Substitutions in a minibinder against a Pseudomonadota histidine kinase

The surface covered by the binder on this target, a histidine kinase from Pseudomonadota (possibly a single domain of it), consisted of β-strands, their connecting loops and a neighboring helical region. It presented aromatic and aliphatic side chains interspersed with lysines and accessible backbone groups. All structures and effects on binding described here were computed from predictions of the interface, and none was measured.

Target sequence: MTIARPVATAVAALLMIAPAFAKNFAVPTKNPAVTITVPNDWKTQAIGYGYSARPQDESVFFSVEFADARNIDKMMATNDAWMKENKIKKVEPIKADAPLNGIPATVFQYRTTDENGPTKVDFILLPAGENRVIMLTVWGSDEEREAHGNELDAIFGSIKSIN

Starting binder, 85 residues: NRNFNTRNNDPEAAAPSELGLQIEDLTWELESGKISIEEYEEKVIELAKEKGLEDWAKEMVKFAAENVSDPKVKALLEEFLRSLQ

Computed backbone of the complex, before any changes:
């Protein structure tokens, strides 16, 4: 007697609305602190201690990086240098605490300009265990982010702490 | 379009992330039928040896096996893991 489960499984797979094909990353790659899912058609790049991702039109930049929490001041100084290198005008950020997907987060938001006009940069710090922090970077104007809003929401909603 | 500069360009610091990205891309190709399991295994072994990250590759394949939805692909990846010891 054949088990009916294989047929039912095939039907269930056809009825499921699977998310768009997506890439799954553990950050860092060994002994990870978080997992994250990025749309498969986004351009992804390996960077030290993490990954960057952009949609095909490259209108928004996203990255996720692991860092030592004892080096936050150095990391923020590196962020200032990175913004300058990308011709993002220096401004004072707004600092806020807000949960990201249930994880307490500290956000530094810069409303400023780049070579394309008005833009916004967010650095988001997530606790990641003893002496560990995860930093997310989002760069793009309100309009550019809105155009990719569903994709960005899916990325942020996918972030899970590995405990 | 923006030409984004990354903050961390050190190739040695990026190598584990590069391997992770490559293995995820290969896993997608395997799931989509673009490559065979034999091609997947060969490419993973080659990449891991090239980077000197053989032990890390085992962990990355394990992560891939945990996240694929196709039970046939999952079984193939689990068999590959057993062959790696």
């Amino acid at each position: 007697m054949t088990i009916a489960r294989p047929v039912a499984t095939a039907v269930a797979a056809l009825l499921m609305i699977a998310p768009a094909f997506a890439k799954n990353f553990a950050v860092p790659t060994k002994n990870p602190a978080v997992t994250i899912t990025v749309p498969n058609d986004w351009k992804t790049q390996a960077i030290g201690y993490g990954y960057s991702a952009r949609p095909q039109d490259e209108s928004v930049f996203f990255s996720v990086e692991f860092a030592d929490a004892r080096n936050i001041d150095k990391m923020m100084a590196t962020n200032d240098a990175w913004m300058k290198e990308n011709k993002i005008k220096k401004v004072e950020p707004i600092k806020a605490d807000a949960p990201l997907n249930g994880i307490p987060a500290t956000v530094f938001q810069y409303r400023t300009t780049d070579e394309n006009g008005p833009t916004k940069v967010d650095f988001i710090l997530l606790p990641a265990g003893e002496n560990r922090v995860i930093m997310l970077t989002v760069w793009g104007s309100d309009e550019e982010r809105e155009a990719h809003g569903n994709e960005l929401d899916a990325i942020f909603g996918s972030i899970k702490s590995i405990n | 379009n923006r030409n984004f500069n990354t903050r961390n360009n050190d190739p040695e610091a990026a190598a584990p992330s590069e391997l992770g990205l490559q293995i995820e891309d290969l896993t997608w190709e395997l799931e989509s039928g673009k490559i065979s399991i034999e091609e997947y295994e060969e490419k993973v072994i080659e990449l891991a040896k090239e980077k000197g990250l053989e032990d890390w590759a085992k962990e990355m394949v394990k992560f891939a096996a945990e996240n694929v939805s196709d039970p046939k692909v999952k079984a193939l990846l689990e068999e590959f893991l057993r062959s790696l010891q």

The binder engaged this surface through its N-terminal loop and helices 1 and 3. Each variant was made from, and compared with, the best design so far, termed the incumbent. All substitutions were in the binder.

(1) L21V + N67A shortened Leu21 in helix 1, which lay against target Phe25, Thr44 and Gln45, and Asn67 in helix 3, which touched target Asn24. The pair was predicted to weaken binding and was not kept. No reliable pose emerged, so lost packing against the strands was only a possible explanation.

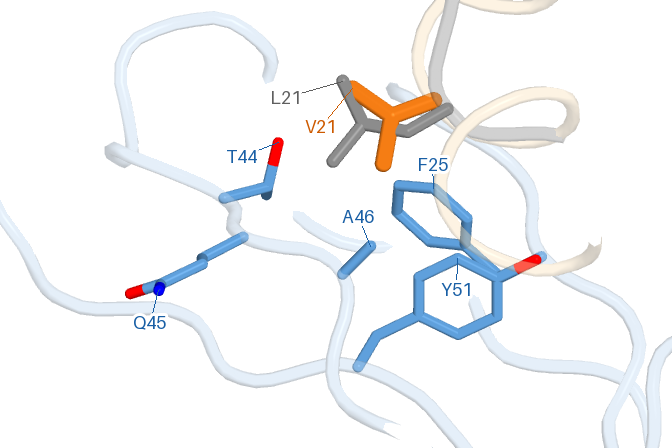
L21V beside target Phe25, Thr44 and Gln45, with the old side chain in gray, the new one in orange and target residues in blue. In every panel, a dashed line is a polar contact in that particular model; the discussion ignores those that don't recur across predictions.

(2) N8Y replaced a loop asparagine that had no consistent contact with the target. The substitution was computed to be favorable and was carried forward. Tyr8 rested on target Gly48 and Tyr49, while binder Trp28 lost contact with target Phe21. The ring probably gave the loop, in this background, a useful surface to pack with.

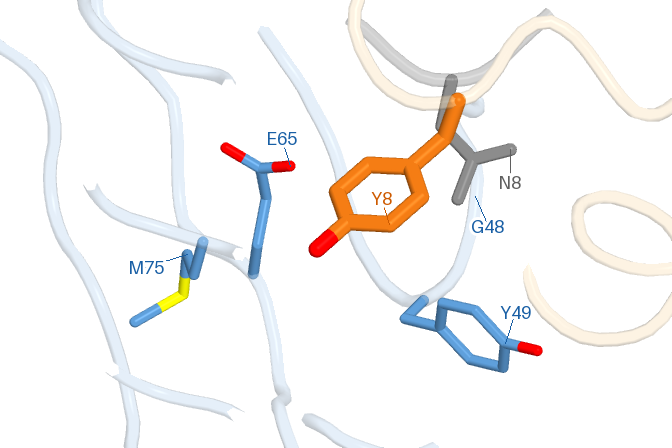
N8Y with target Gly48, Tyr49, Glu65 and Met75.

(3) R7W + A14L + P16E altered the loop and helix 1. Arg7 had formed a salt bridge with target Glu65, hydrogen-bonded to Asn79 and Thr137, and contacted Thr78 and Trp82. Binder Ala14 had only grazed target Ala46, Ile47 and Gly48, as had binder Pro16 target Thr29 and Tyr51. Predicted binding strengthened greatly, and the variant became the incumbent. In a shifted pose, Trp7 lay against target Glu65, Ala67, Asn71, Met75 and Thr78, with hydrogen bonds to Glu65 and the Phe66 backbone. Binder Leu14 covered target Ala46 and Ile47, and binder Glu16 formed a salt bridge with target Lys30. Added nonpolar packing and charge pairing may both have helped, but their shares could not be separated.

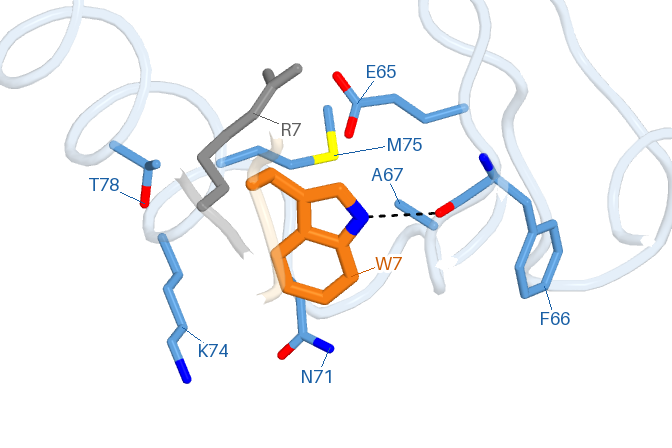
R7W with target Glu65, Asn71, Met75 and Thr78, the old binder superposed on the new pose.

(4) E16D + N67H changed Glu16, the partner of target Lys30, and Asn67, which touched target Asn24. The combination was computed to be unfavorable, and the incumbent stood. Asp16 kept the salt bridge and also touched target Thr29, and His67 still met target Asn24, so the contacts did not explain the decline.

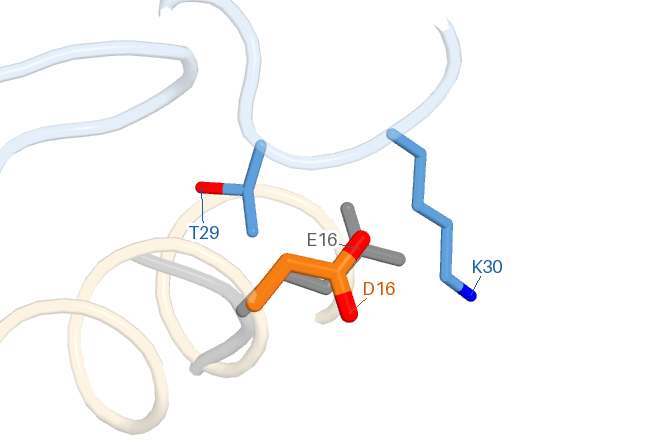
E16D with target Thr29 and Lys30.

(5) W28Q exchanged a helix 1 tryptophan that rested on target Pro19. It was predicted to strengthen binding and was retained. Gln28 hydrogen-bonded to target Asn40 and to the backbone of target Ala22. An amide, able both to donate and to accept hydrogen bonds, apparently suited this polar spot better than a bulky ring.

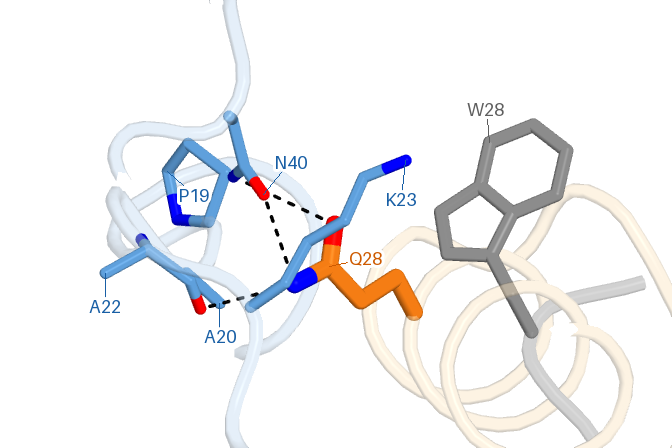
W28Q with target Pro19, Ala22 and Asn40.

(6) Y8I + S17M + W56T replaced Tyr8, then against target Tyr49 and Ala67; Ser17, which sat against target Ala46 and Tyr51 and hydrogen-bonded to the Ile47 and Gly50 backbone; and Trp56 of helix 3, against target Lys30. The set was computed to be strongly unfavorable and was dropped. Ile8 and Thr56 scarcely reached the target. Met17 spread onto target Pro28, Thr29 and Tyr49 but lacked the serine's side-chain hydrogen bonds. Forcing a long nonpolar group into a small polar site was a plausible cause, though not one tested alone.

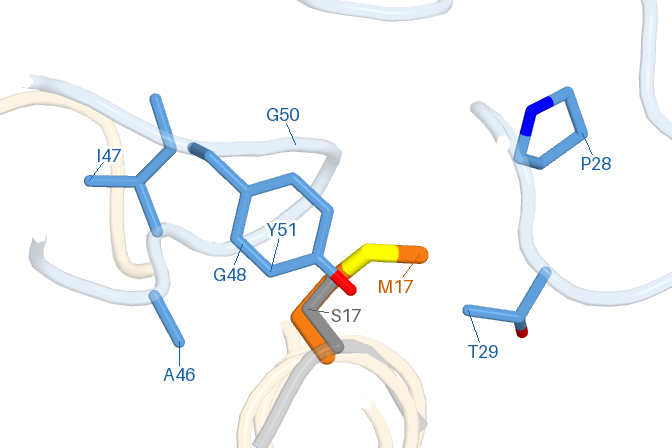
S17M with target Pro28, Thr29, Ala46, Gly50 and Tyr51.

(7) N5L + E16R + E24D involved Asn5, which lay on target Trp82; Glu16, paired with target Lys30; and Glu24 of helix 1, which contacted target Lys23 and Asn24 and hydrogen-bonded to the latter's backbone. Binding was predicted to weaken sharply, and the incumbent remained. The variant could not be placed with confidence. Arginine may have repelled target Lys30, and aspartate may have been too short to reach the target backbone.

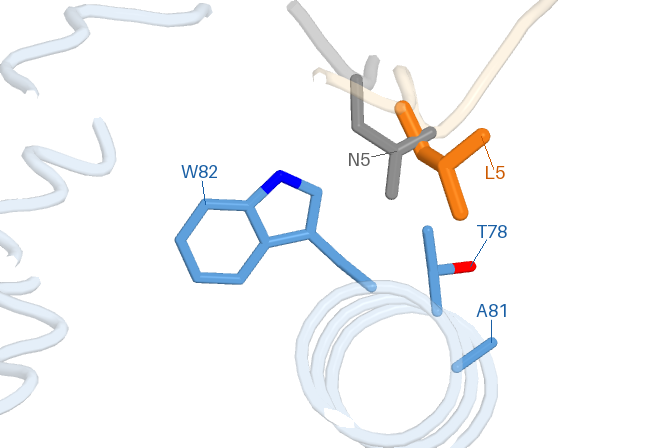
N5L with target Thr78, Ala81 and Trp82.

(8) L14M replaced the helix 1 leucine covering target Ala46 and Ile47. This change was computed to be unfavorable and was not adopted. Met14 touched the same residues, leaving no clear explanation in the contacts; the branched, less flexible leucine may simply have fitted better.

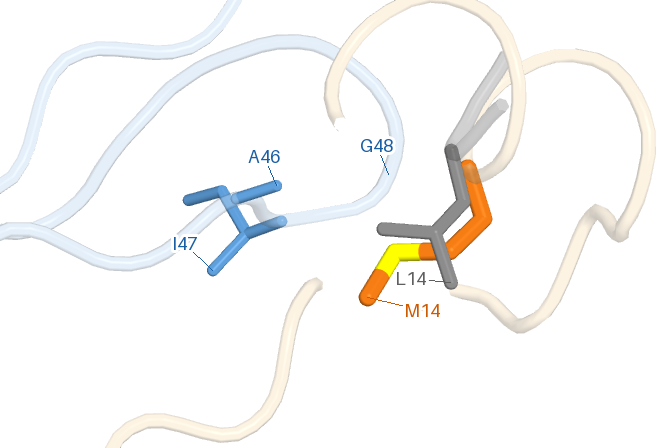
L14M with target Ala46, Ile47 and Gly48.

(9) M60V shortened a helix 3 methionine that leaned on target Thr29. Predicted binding was essentially unchanged, and Met60 stayed. Val60 only brushed that threonine, while the backbone of binder Glu16 gained a hydrogen bond to it. Either the methionine contact contributed little or the new bond offset its loss.

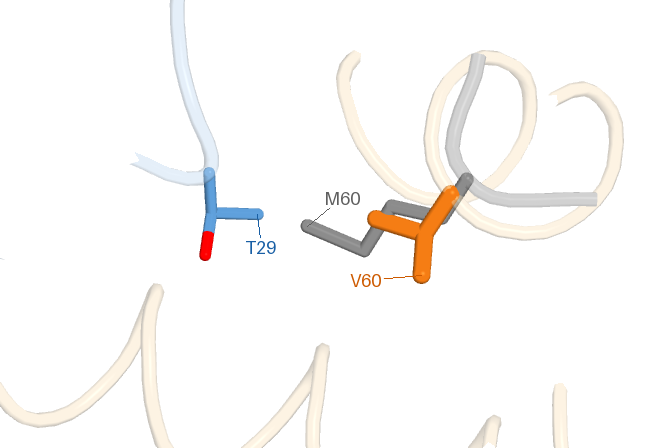
M60V with target Thr29.

(10) N1Q + E31I + G33Y changed Asn1, which grazed target Asn86 and Trp139, and two residues with no persistent target contact. The computed effect was neutral, and the incumbent was kept. Gln1 remained marginal, and Ile31 and Tyr33 stayed off the interface, where added nonpolar surface presumably had nothing to engage.

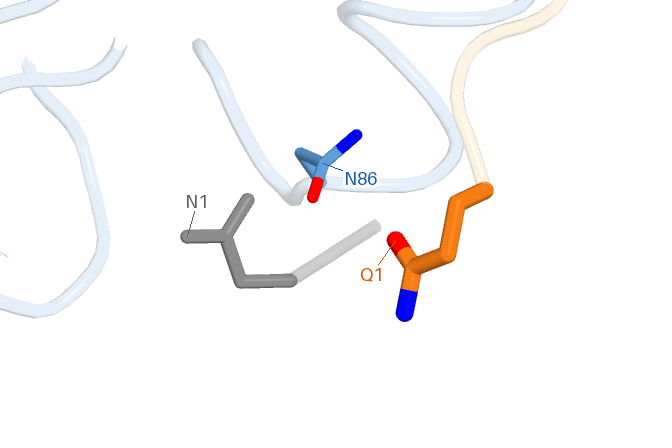
N1Q with target Asn86, the old binder superposed on the new pose.

(11) E24R reversed the charge of the glutamate lying against target Lys23 and bonded to the backbone of target Asn24. It was predicted to weaken binding greatly and was rejected. The pose shifted, and Arg24 touched target Lys23 and Phe25 without making that hydrogen bond; binder Gln28 also lost its bond to target Ala22. This single substitution suggested that the site favored a hydrogen-bond acceptor and tolerated positive charge poorly beside the lysine.

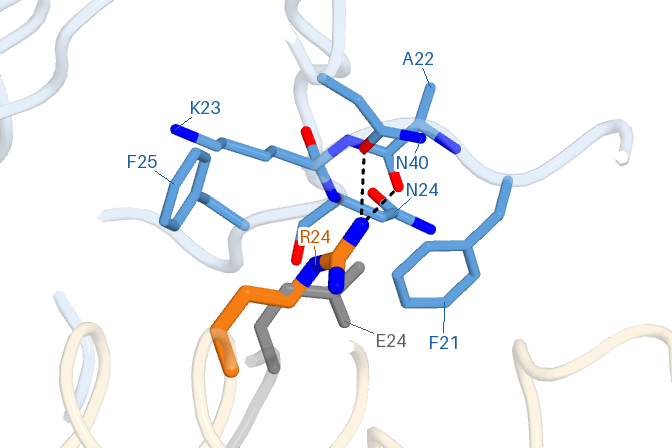
E24R with target Ala22, Lys23, Asn24 and Phe25.

(12) E24P + M60W + L84R altered the same glutamate, Met60 on target Thr29, and Leu84 in helix 4, which had no regular target contact. The variant was computed to be highly unfavorable and was discarded. Pro24 touched only target Phe25, Trp60 still met target Thr29, and Arg84 found no partner. Proline was the likeliest cause, since it removed the hydrogen bond to target Asn24 and tends to disrupt helices.

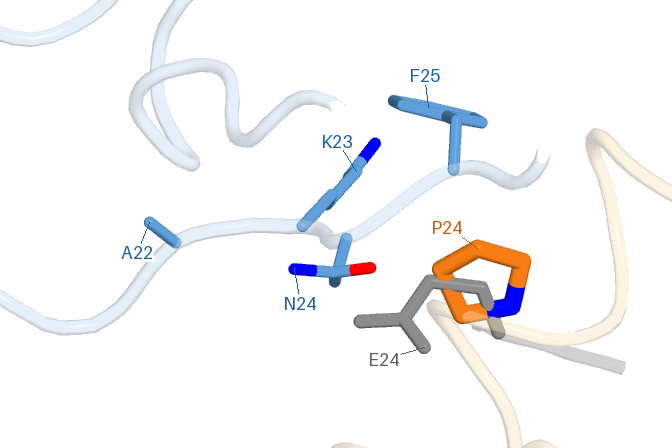
E24P with target Lys23, Asn24 and Phe25.

(13) Y8R + E24K + S83E replaced Tyr8, on target Tyr49 and Ala67; Glu24, on target Lys23 and Asn24; and Ser83 of helix 4, outside the interface. A large weakening of binding was predicted, and the incumbent held. No dependable pose was obtained. The result was consistent with a penalty for positive charge at binder position 24, although the other substitutions may have contributed.

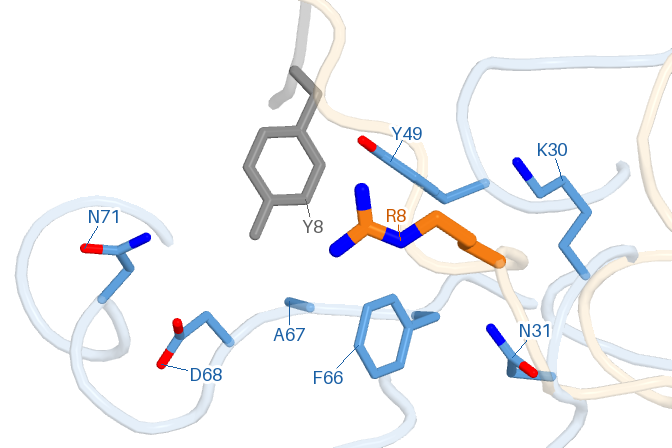
Y8R with target Tyr49, Ala67 and Asp68, the variant superposed on the earlier design's pose.

(14) W7D put a small acid in place of the loop tryptophan, then lying along target Asn71, Lys74, Met75 and Thr78. It was predicted to leave binding about the same, and Trp7 was kept. Asp7 barely reached target Thr78, while binder Glu12 gained a salt bridge to target Lys30. That bridge may have compensated, or the tryptophan mattered less than its broad contact implied, a caution against crediting it with the gain in variant 3.

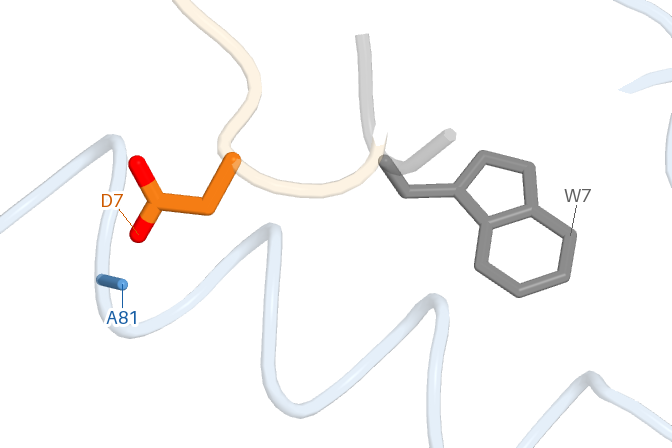
W7D with target Ala81, the old binder superposed on the new pose.

(15) R2Q + N3E changed two loop residues with only glancing contacts, Arg2 to target Asn86 and Asn3 to target Arg54 and Phe61. The pair was computed to make little difference and was not carried forward. The pose shifted and neither new residue held a contact, suggesting that the extreme N terminus contributed little.

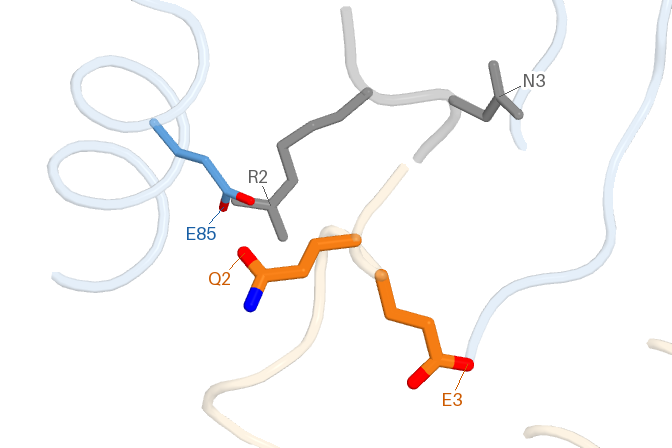
R2Q + N3E with target Glu85, the old binder superposed on the new pose.

(16) Y8N + W56T removed two aromatic side chains, Tyr8 from target Tyr49 and Ala67, and Trp56 from target Lys30. Together they were predicted to strengthen binding, giving a new incumbent. Asn8 still touched target Tyr49, whereas Thr56 hardly met the target. Binder Thr6 gained contact with target Ile47, and the backbones of binder Trp7 and Ala13 hydrogen-bonded to target Glu65 and Tyr49, respectively, although binder Glu16 lost its salt bridge. A better-seated loop may have outweighed the losses. The tyrosine favored in variant 2 was thus dispensable in this setting, but neither substitution could be credited alone.

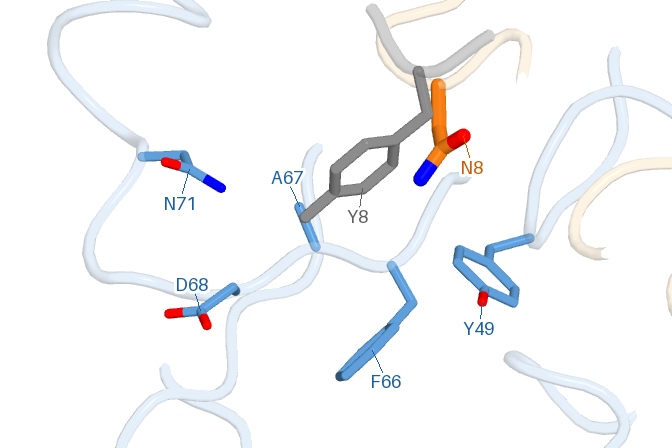
Y8N with target Tyr49, Ala67 and Asn71.

(17) W7G + T56D replaced Trp7, which lay on target Asn71, Lys74, Met75 and Thr78 and bonded through its backbone to target Glu65, and Thr56, which skimmed target Thr29 and Lys30. The variant was computed to be unfavorable and was not kept. Asp56 formed a salt bridge with target Lys30, but Gly7 made only a backbone hydrogen bond to target Thr78. Binder Asn5 and Thr6 lost packing, and binder Ala13 lost its bond to target Tyr49. Because aspartate had been tolerated at position 7, loosening of the loop by glycine was a likelier reason than loss of the ring alone; a cost from Asp56 was not excluded.

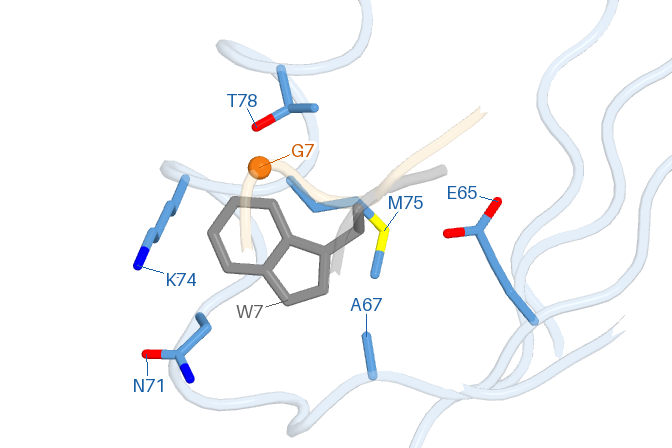
W7G with target Glu65, Asn71, Lys74, Met75 and Thr78.

The best design overall was variant 16, which differed from the start by R7W + A14L + P16E + W28Q + W56T. It was predicted to bind far more strongly than the starting design, with a confidently modelled interface.

Final sequence: NRNFNTWNNDPEALAESELGLQIEDLTQELESGKISIEEYEEKVIELAKEKGLEDTAKEMVKFAAENVSDPKVKALLEEFLRSLQ

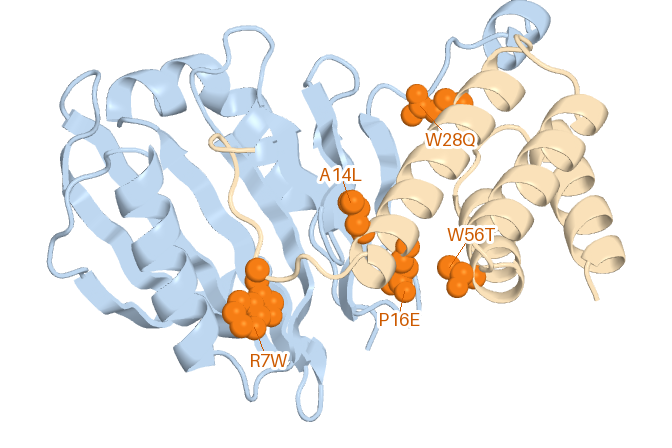
The whole final complex, with the target in pale blue, the binder in pale orange and side chains differing from the start as orange spheres.

Taken together, the predictions favored an interface carried by binder helix 1, with polar side chains bonding to the target backbone. Single substitutions supported glutamate at position 24, beside target Lys23 and Asn24; glutamine over tryptophan at 28, reaching target Ala22 and Asn40; and leucine over methionine at 14, on target Ala46 and Ile47. Combined substitutions pointed less firmly to a small hydroxyl side chain at 17, leucine at 21 against target Phe25, and glutamate at 16 near target Lys30. Binder Asp25, paired with target Lys23, and binder Phe63, lying across the strands, also contributed contacts but were never varied.

The predictions most consistently disfavored replacing binder Glu24, with positive charge there the best-supported liability. Variants carrying a bulky residue at 17 or glycine at 7 also fared poorly, though always alongside other changes. Large aromatic residues at 7, 8 and 56 did not appear essential, and the changes at 1 to 3, 31 and 33, like valine at 60, made little computed difference. A broader contact or an extra salt bridge did not by itself ensure stronger predicted binding.